# Antibody edits against a Verrucomicrobiota HEPN domain protein

The binder covers a largely helical surface rich in acidic side chains, with a few arginines and nonpolar residues among them. This surface belongs to a HEPN domain-containing protein from a Verrucomicrobiota bacterium, and the binder is an antibody Fv.

Target sequence: MDDTKRQWVRSWLVKAESDLRSARALAGLAEPAKDTAVYHCQQAAEKALKGYLAFRDQPLARTHDLERLLELATELESAFAPLEVQADTLNPYATAFRYPDTLGVHFPSDLEVATAIEHAQTICDFVLDRLPAEARP

Starting Fv: VH: QVQLQQPGAELVKPGASVKLSCKASGYTFTNNDMNWVKQRPGQGLEWIGNINTNSGYTNYNEKFKRKATLTVDTSSSTAYMQLSSLTSDDSAVYYCVRLVFLDEPEAYWGQGTLVTVSA VL: DIVMTQAAPSVSVTPGESVSISCRSSKSVVSRRGNKRLYWFLQRPGQSPQLLIYRGSNRASGVPDRFSGSGSGTAFTLRISRVEAEDVGVYYCLQSRLAPYTFGAGTKLELK

Backbone model:
Amino acid sequence: MDDTKRQWVRSWLVKAESDLRSARALAGLAEPAKDTAVYHCQQAAEKALKGYLAFRDQPLARTHDLERLLELATELESAFAPLEVQADTLNPYATAFRYPDTLGVHFPSDLEVATAIEHAQTICDFVLDRLPAEARP
Amino acid sequence: QVQLQQPGAELVKPGASVKLSCKASGYTFTNNDMNWVKQRPGQGLEWIGNINTNSGYTNYNEKFKRKATLTVDTSSSTAYMQLSSLTSDDSAVYYCVRLVFLDEPEAYWGQGTLVTVSA
Amino acid sequence: DIVMTQAAPSVSVTPGESVSISCRSSKSVVSRRGNKRLYWFLQRPGQSPQLLIYRGSNRASGVPDRFSGSGSGTAFTLRISRVEAEDVGVYYCLQSRLAPYTFGAGTKLELK
């Protein structure tokens, strides 16, 4: 893997880790920013999957849809398929709390925030395990 | 075009091991998992497992976890399945299969290797 | 594991007539996006299987339009109209929603 590709792949995972760090910090506030925390969980998973696709020399998909990103990864490596559970949890958080008037969406509970963090971490770890050490943050 | 080349037959003794090959050509070997399927004479198809041809990550059907070991050699575009502790129940045709599910789905089957376990 | 059941081990049909082959799964084989991870294969005598239908209802390249697939969730059907001698063989369904991927036991099509 050349230096340009390595840095590009690594930058996706650096950004994903930054999103996870932000989610944990927001969840840990005295008055937690739960909606913002789960948004960052979705962003972490999105960036991790995009980093994997970049590693596999796939075109950049301009989507926030974790199901689509996971489909692309699963075609390359079927072991990604079980992450559908985690992606389904996180996928709504891309837009659900972006605007104050989003109807029919419940404000995240403490359990939902904890689950989102766990699921985002699972996706990020899965991707990291499939990258060479030089492409990891 | 896409071809999966398998040896036609292997004759082996009970208790031995055999390593079956599947040489791929006509596509980028690392772009899809390689799947392996068993078919005993006059019987149906059983999925044994698959291997990611880029990372070597494997998924096994529980029935075959102690029987089959999947490997790849990317430099030769070849997938391998080793069958261990052979018994008469292992006598079957074994296929390698490239399954493409997204965009333009296709299935590319090898011609199969007939494994005969005989004293 | 998802169990795939083809209830009929064989069907007999008069040439030129139609037949349906059923396949049922123990769990849904449809993804959250509605993608049906259900496939039909034909294995003619002495040959490797060939793909007929993908995603429940789509014909693979080169498959005649007298083959059609339908169904959703846990119940799927392969319909063959105007059956010809070349259609003789064993028909298998396969689910690829969850590993281990699982085949039905097969349904043998015979001519009367």
């Amino acid at each position: 893997m050349d230096d340009t590709k390595r840095q590009w792949v690594r930058s996706w995972l650096v950004k994903a880790e930054s999103d996870l760090r932000s989610a944990r910090a927001l969840a840990g506030l005295a008055e937690p920013a739960k909606d913002t925390a789960v948004y960052h969980c979705q962003q972490a998973a999105e960036k991790a999957l995009k980093g994997y696709l970049a590693f596999r020399d796939q075109p950049l998909a301009r989507t926030h849809d974790l199901e689509r990103l996971l489909e692309l990864a699963t075609e390359l490596e079927s072991a990604f398929a079980p992450l559908e559970v985690q992606a389904d949890t996180l996928n709504p958080y891309a837009t659900a709390f972006r605007y104050p008037d989003t109807l029919g969406v419940h404000f995240p509970s403490d359990l939902e925030v904890a689950t989102a963090i766990e699921h985002a971490q699972t996706i990020c770890d899965f991707v990291l395990d499939r990258l060479p050490a030089e492409a990891r943050p | 075009q896409v071809q999966l080349q398998q040896p036609g037959a292997e004759l082996v003794k009970p208790g031995a091991s055999v390593k079956l090959s599947c040489k791929a050509s006509g596509y980028t070997f690392t772009n899809n998992d390689m799947n392996w399927v068993k078919q005993r004479p006059g019987q149906g198809l059983e999925w044994i497992g698959n291997i990611n041809t880029n990372s070597g990550y494997t998924n096994y059907n529980e029935k075959f976890k102690r029987k089959a070991t999947l490997t790849v050699d990317t430099s030769s575009s070849t997938a391998y399945m080793q069958l261990s502790s052979l018994t008469s129940d292992d006598s079957a045709v074994y296929y390698c299969v490239r399954l493409v599910f997204l965009d333009e789905p296709e299935a590319y089957w090898g011609q199969g290797t007939l494994v005969t376990v005989s004293a | 594991d998802i169990v795939m059941t083809q209830a009929a081990p064989s069907v007999s049909v008069t040439p030129g007539e139609s037949v349906s082959i059923s396949c049922r799964s123990s769990k849904s084989v449809v993804s959250r996006r509605g993608n049906k991870r259900l496939y039909w294969f034909l294995q003619r005598p002495g040959q490797s299987p060939q793909l007929l239908i993908y995603r429940g209802s789509n014909r693979a390249s080169g498959v005649p339009d007298r083959f059609s697939g339908s169904g959703s969730g846990t119940a799927f059907t392969l319909r063959i109209s105007r059956v010809e001698a070349e259609d003789v063989g064993v028909y298998y369904c396969l689910q690829s929603r969850l590993a281990p991927y699982t085949f039905g036991a097969g349904t043998k099509l015979e001519l009367k």

All structures and outcomes here come from prediction, not from measured affinities. Binder residues are marked heavy or light and numbered sequentially along each chain, not by an antibody scheme. Each step is compared with the parent sequence, the best design up to that point.

## Heavy N54Q

Heavy N54Q is predicted to weaken binding sharply. In CDR-H2, the asparagine rests against target R56. Glutamine offers the same amide with a longer reach, but the variant has no reliable pose to explain the loss. The asparagine stays.

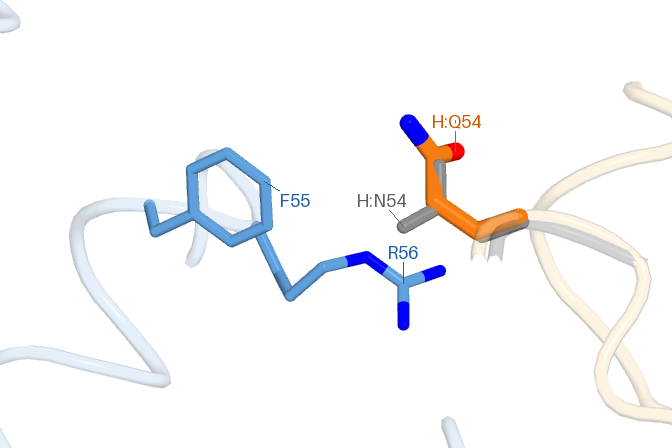
Heavy N54Q overlaid on the parent's pose near target F55 and R56, with the old side chain gray, the new one orange and target residues blue. Only one of the repeated predictions is pictured each time, with dashes for its possible hydrogen bonds; the text counts only contacts that most of the models share.

## Heavy N54F

With heavy N54F, the modelled interface improves greatly. Phenylalanine keeps the contact with target R56 and also reaches target F55. A ring can lie against both an aromatic neighbour and an arginine, which probably outweighs the hydrogen bond lost between heavy N32 and target E75. The edit enters the parent sequence.

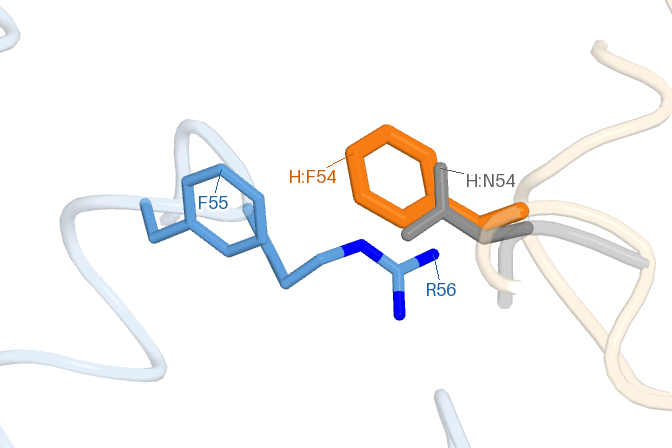
Heavy N54F beside target F55 and R56.

## Light R32S

Light R32S is predicted to boost binding and is carried forward. The CDR-L1 arginine lies against target E67 and E84 and forms a salt bridge with target D88. Serine keeps the backbone hydrogen bond to E84 and adds side-chain hydrogen bonds to E84 and D88. Elsewhere, heavy N31 meets target L76 and heavy V100 meets target E75. A compact hydrogen-bond donor seems to fit these acids better than a long cation.

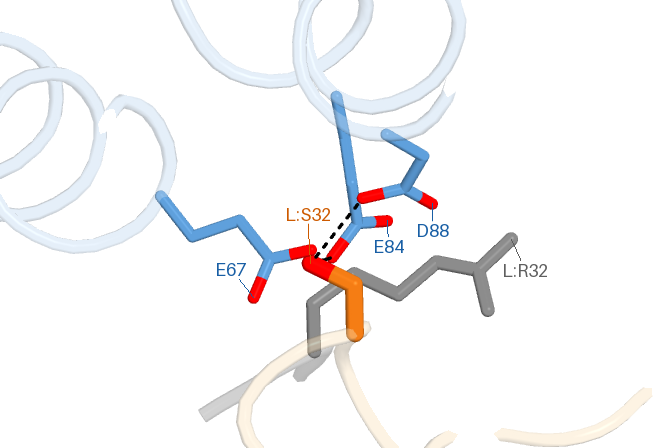
Light R32S with target E67, E84 and D88.

## Light A99L

The modelled interaction gets weaker with light A99L, which is dropped. Neither side chain at this CDR-L3 position stays in touch with the target, so the effect is presumably indirect. Light S32 loses side-chain bonding and packing with target E84, and heavy V100 leaves target E75. New links from heavy N32 to E75 and light R33 to target E67 apparently do not compensate.

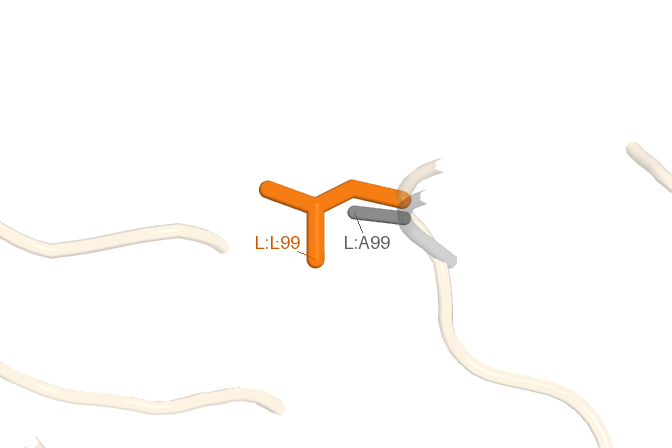
Light A99L, with no target residue near enough to draw.

## Heavy Y57N, light S31T and light R97K

Together, heavy Y57N, light S31T and light R97K are predicted to stabilize the complex. Heavy position 57 trades packing against target R130 for a hydrogen bond to target E77. Light T31 only grazes target E71 and E84, much as serine grazes E84, and light K97 preserves the salt bridge to E84.

Around them, light L98 settles against target A81 and P82, heavy F101 replaces heavy V100 against target E75, and light N35 loses its hydrogen bond to E71. All three edits join the parent sequence, though none can be credited alone.

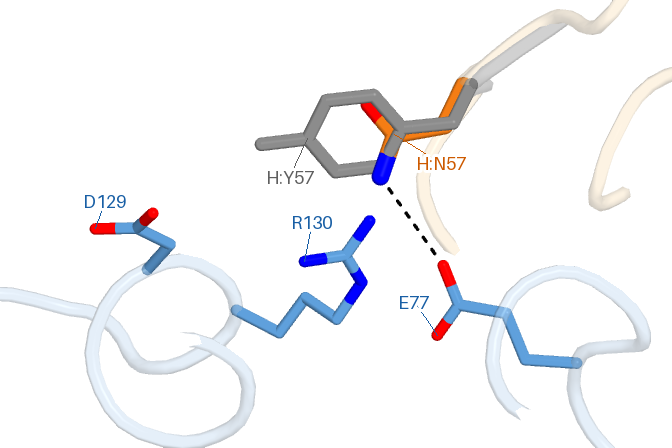
Heavy Y57N with target E77, D129 and R130.

## Heavy N32D

Heavy N32D is predicted to diminish binding severely and is discarded. The CDR-H1 asparagine hydrogen-bonds to the backbone of target E75, while the variant yields no dependable pose. Aspartate lacks the amide donor and would bring negative charge near a glutamate, either of which could matter.

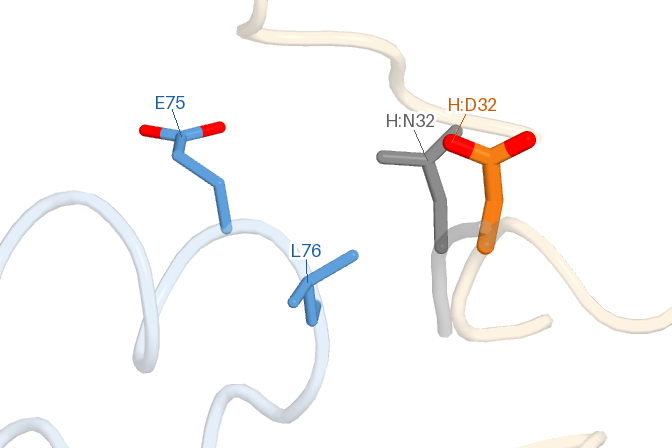
Heavy N32D near target E75 and L76.

## Heavy N32H

The modelled interface deteriorates greatly with heavy N32H, so asparagine remains. Histidine packs against target E75 and hydrogen-bonds to its side chain instead of its backbone, while light L98 loses target A81. The backbone bond may be what matters, since neither substitution here is seen to keep it.

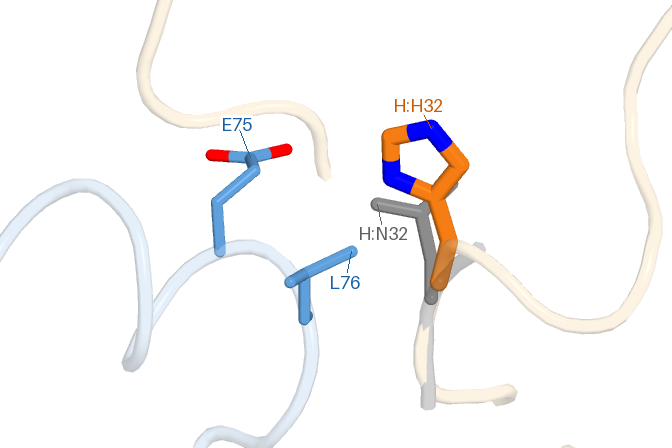
Heavy N32H near target E75 and L76.

## Heavy F54R

Heavy F54R is predicted to destabilize the complex heavily and is not kept. The ring that covers target F55 and R56 is gone, and no trustworthy pose emerges. Placing a positive charge beside R56 is a plausible cause.

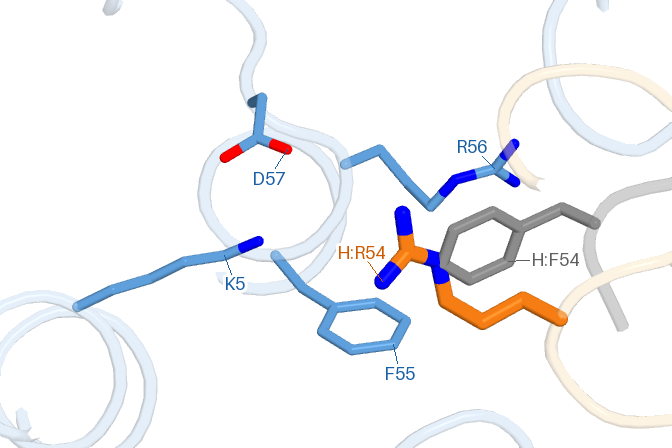
Heavy F54R with target K5, F55, R56 and D57.

## Heavy D33T

With heavy D33T, the modelled interaction gets much weaker. The CDR-H1 aspartate hydrogen-bonds to both backbone and side chain of target S78. The variant's placement is uncertain, but threonine probably cannot reproduce the carboxylate's grip. Aspartate is retained.

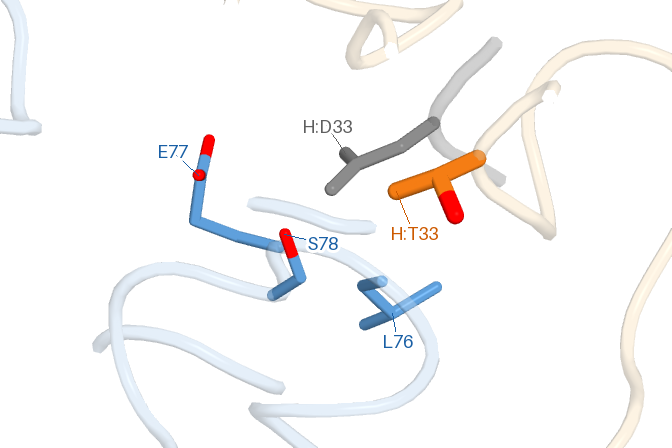
Heavy D33T with target L76, E77 and S78.

## Heavy F54Y, N57Y and L102A

Combining heavy F54Y, N57Y and L102A is predicted to weaken binding greatly, and the set is rejected. Heavy Y54 still covers target F55 and R56. Heavy Y57 gives up the hydrogen bond to target E77 to lie against target A79 and R130. In CDR-H3, heavy A102 touches target E75 but not the leucine's other partners, target E71 and L72.

Heavy F101 also loses its packing and backbone bond with E75, and heavy D103 gains a salt bridge to target R68 while approaching the like-charged E71. A loosened CDR-H3 may contribute, but no single edit is isolated.

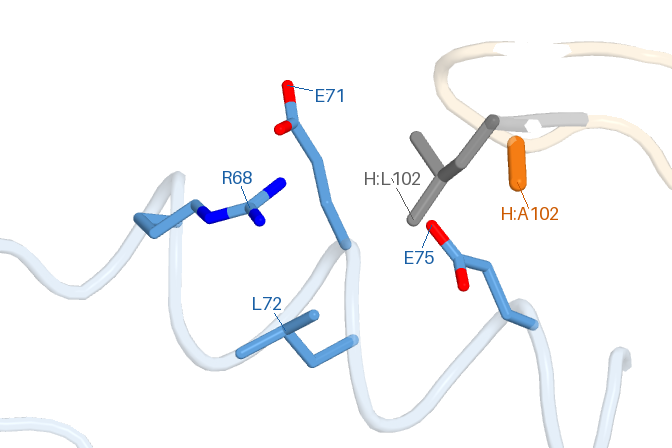
Heavy L102A with target R68, E71, L72 and E75.

## Light L98F

Light L98F leaves predicted binding about the same. Leucine in CDR-L3 rests on target A81 and P82, whereas phenylalanine makes no lasting contact, suggesting that this packing contributes little. The parent sequence keeps leucine.

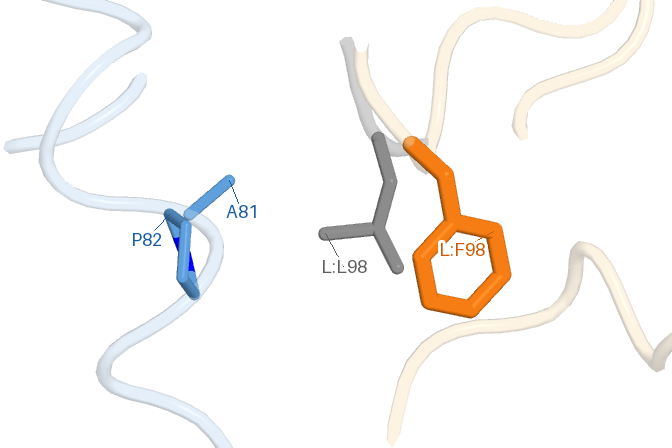
Light L98F near target A81 and P82.

## Light Y101F

The modelled interface is essentially unchanged by light Y101F, which is not adopted. Removing the hydroxyl costs this CDR-L3 residue its hydrogen bond to target S78, leaving only a glancing contact. That bond looks dispensable, perhaps because heavy D33 and N50 also engage S78.

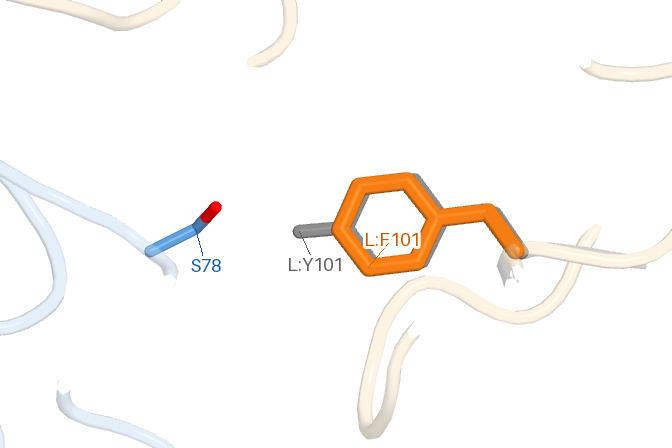
Light Y101F beside target S78.

## Light S32E

Light S32E is predicted to diminish binding. Glutamate keeps the backbone bond to target E84 and the packing against E84 and target E67. However, it loses the hydrogen bond to target D88 and sits close to both E84 and D88, so charge repulsion is the likely cost. Serine stays.

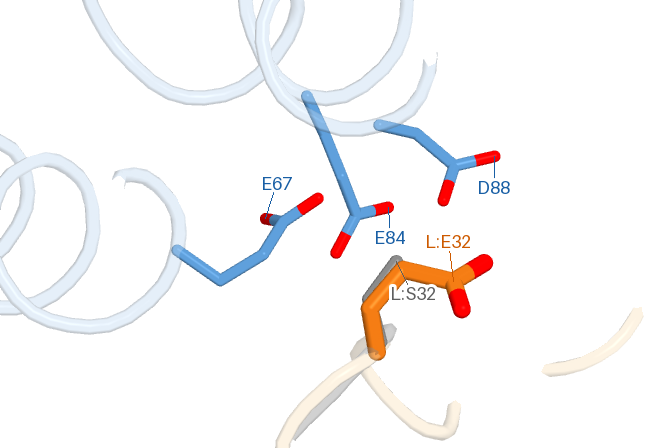
Light S32E with target E67, E84 and D88.

## Heavy D33Y

Heavy D33Y is predicted to destabilize the complex severely and is set aside. As with threonine, the carboxylate that holds target S78 is removed and no credible pose results. Since both a small and a large replacement fare badly, the missing carboxylate is a likelier cause than bulk alone.

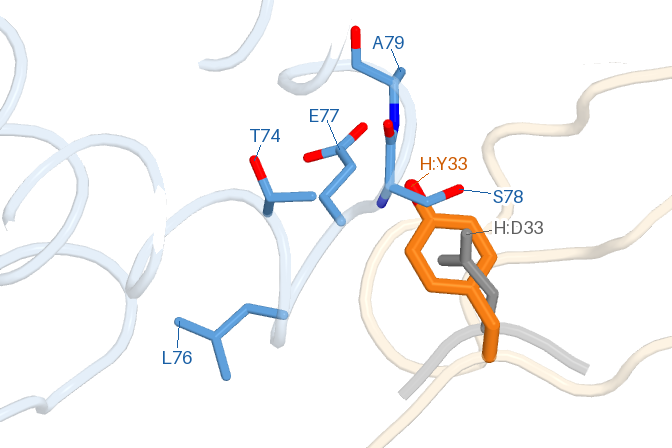
Heavy D33Y overlaid on the parent's pose, with target T74, L76, E77, S78 and A79.

## Heavy D33Y, heavy F101Y and light L98R

The modelled interaction gets far weaker with heavy D33Y, heavy F101Y and light L98R together, and none is kept. In the parent, heavy D33 holds target S78, heavy F101 lies across target T74, E75 and S78, and light L98 meets target A81 and P82. The variant cannot be placed reliably. D33Y alone has a similar effect, so little is learned about the other two.

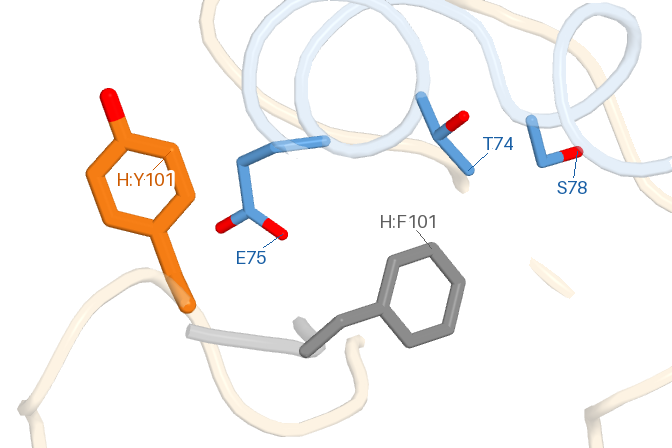
Heavy F101Y overlaid on the parent's pose, with target T74, E75 and S78.

## Heavy F54N

Reverting with heavy F54N is predicted to weaken binding sharply, so phenylalanine stays. Asparagine touches target R56 but no longer target F55. Heavy F101 also loses packing against target E75, and light L98 leaves target A81 and P82, suggesting that the ring helps seat the wider interface.

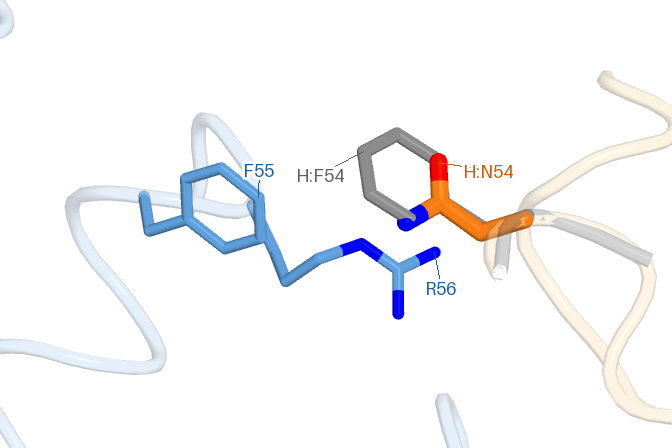
Heavy F54N beside target F55 and R56.

## The resulting design

The best design carries heavy N54F and Y57N with light S31T, R32S and R97K. Its interface is modelled with confidence, and it is predicted to bind far more strongly than the starting Fv.

Final Fv: VH: QVQLQQPGAELVKPGASVKLSCKASGYTFTNNDMNWVKQRPGQGLEWIGNINTFSGNTNYNEKFKRKATLTVDTSSSTAYMQLSSLTSDDSAVYYCVRLVFLDEPEAYWGQGTLVTVSA VL: DIVMTQAAPSVSVTPGESVSISCRSSKSVVTSRGNKRLYWFLQRPGQSPQLLIYRGSNRASGVPDRFSGSGSGTAFTLRISRVEAEDVGVYYCLQSKLAPYTFGAGTKLELK

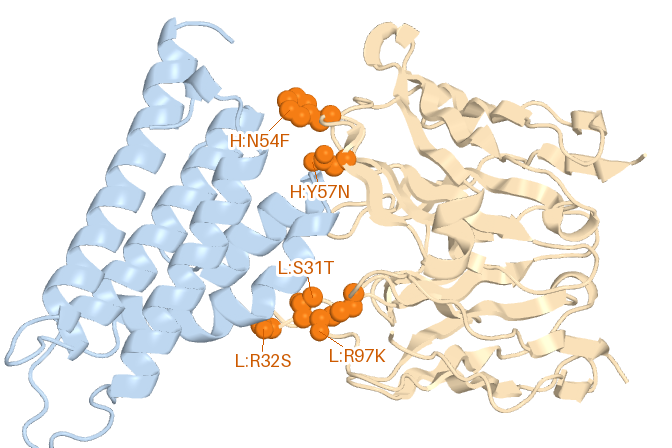
The whole final complex, with the target pale blue, the binder pale orange and side chains that differ from the start as orange spheres.

## What this target wants

The predictions favor phenylalanine at heavy 54 against target F55 and R56, asparagine at heavy 32 for the backbone of target E75, and aspartate at heavy 33 for target S78. At light 32, they favor a small, neutral hydrogen-bond donor beside target E84 and D88.

The best model also has hydrophobic heavy F101 and L102 along the target helix around E75, heavy N57 bonded to target E77, and positive light R33 and K97 paired with target acids, although their separate contributions are untested. Light 98 and 101 tolerate phenylalanine without predicted gain.

The predictions argue against amides or arginine at heavy 54, replacing heavy N32 or D33, an acid at light 32, and leucine at light 99.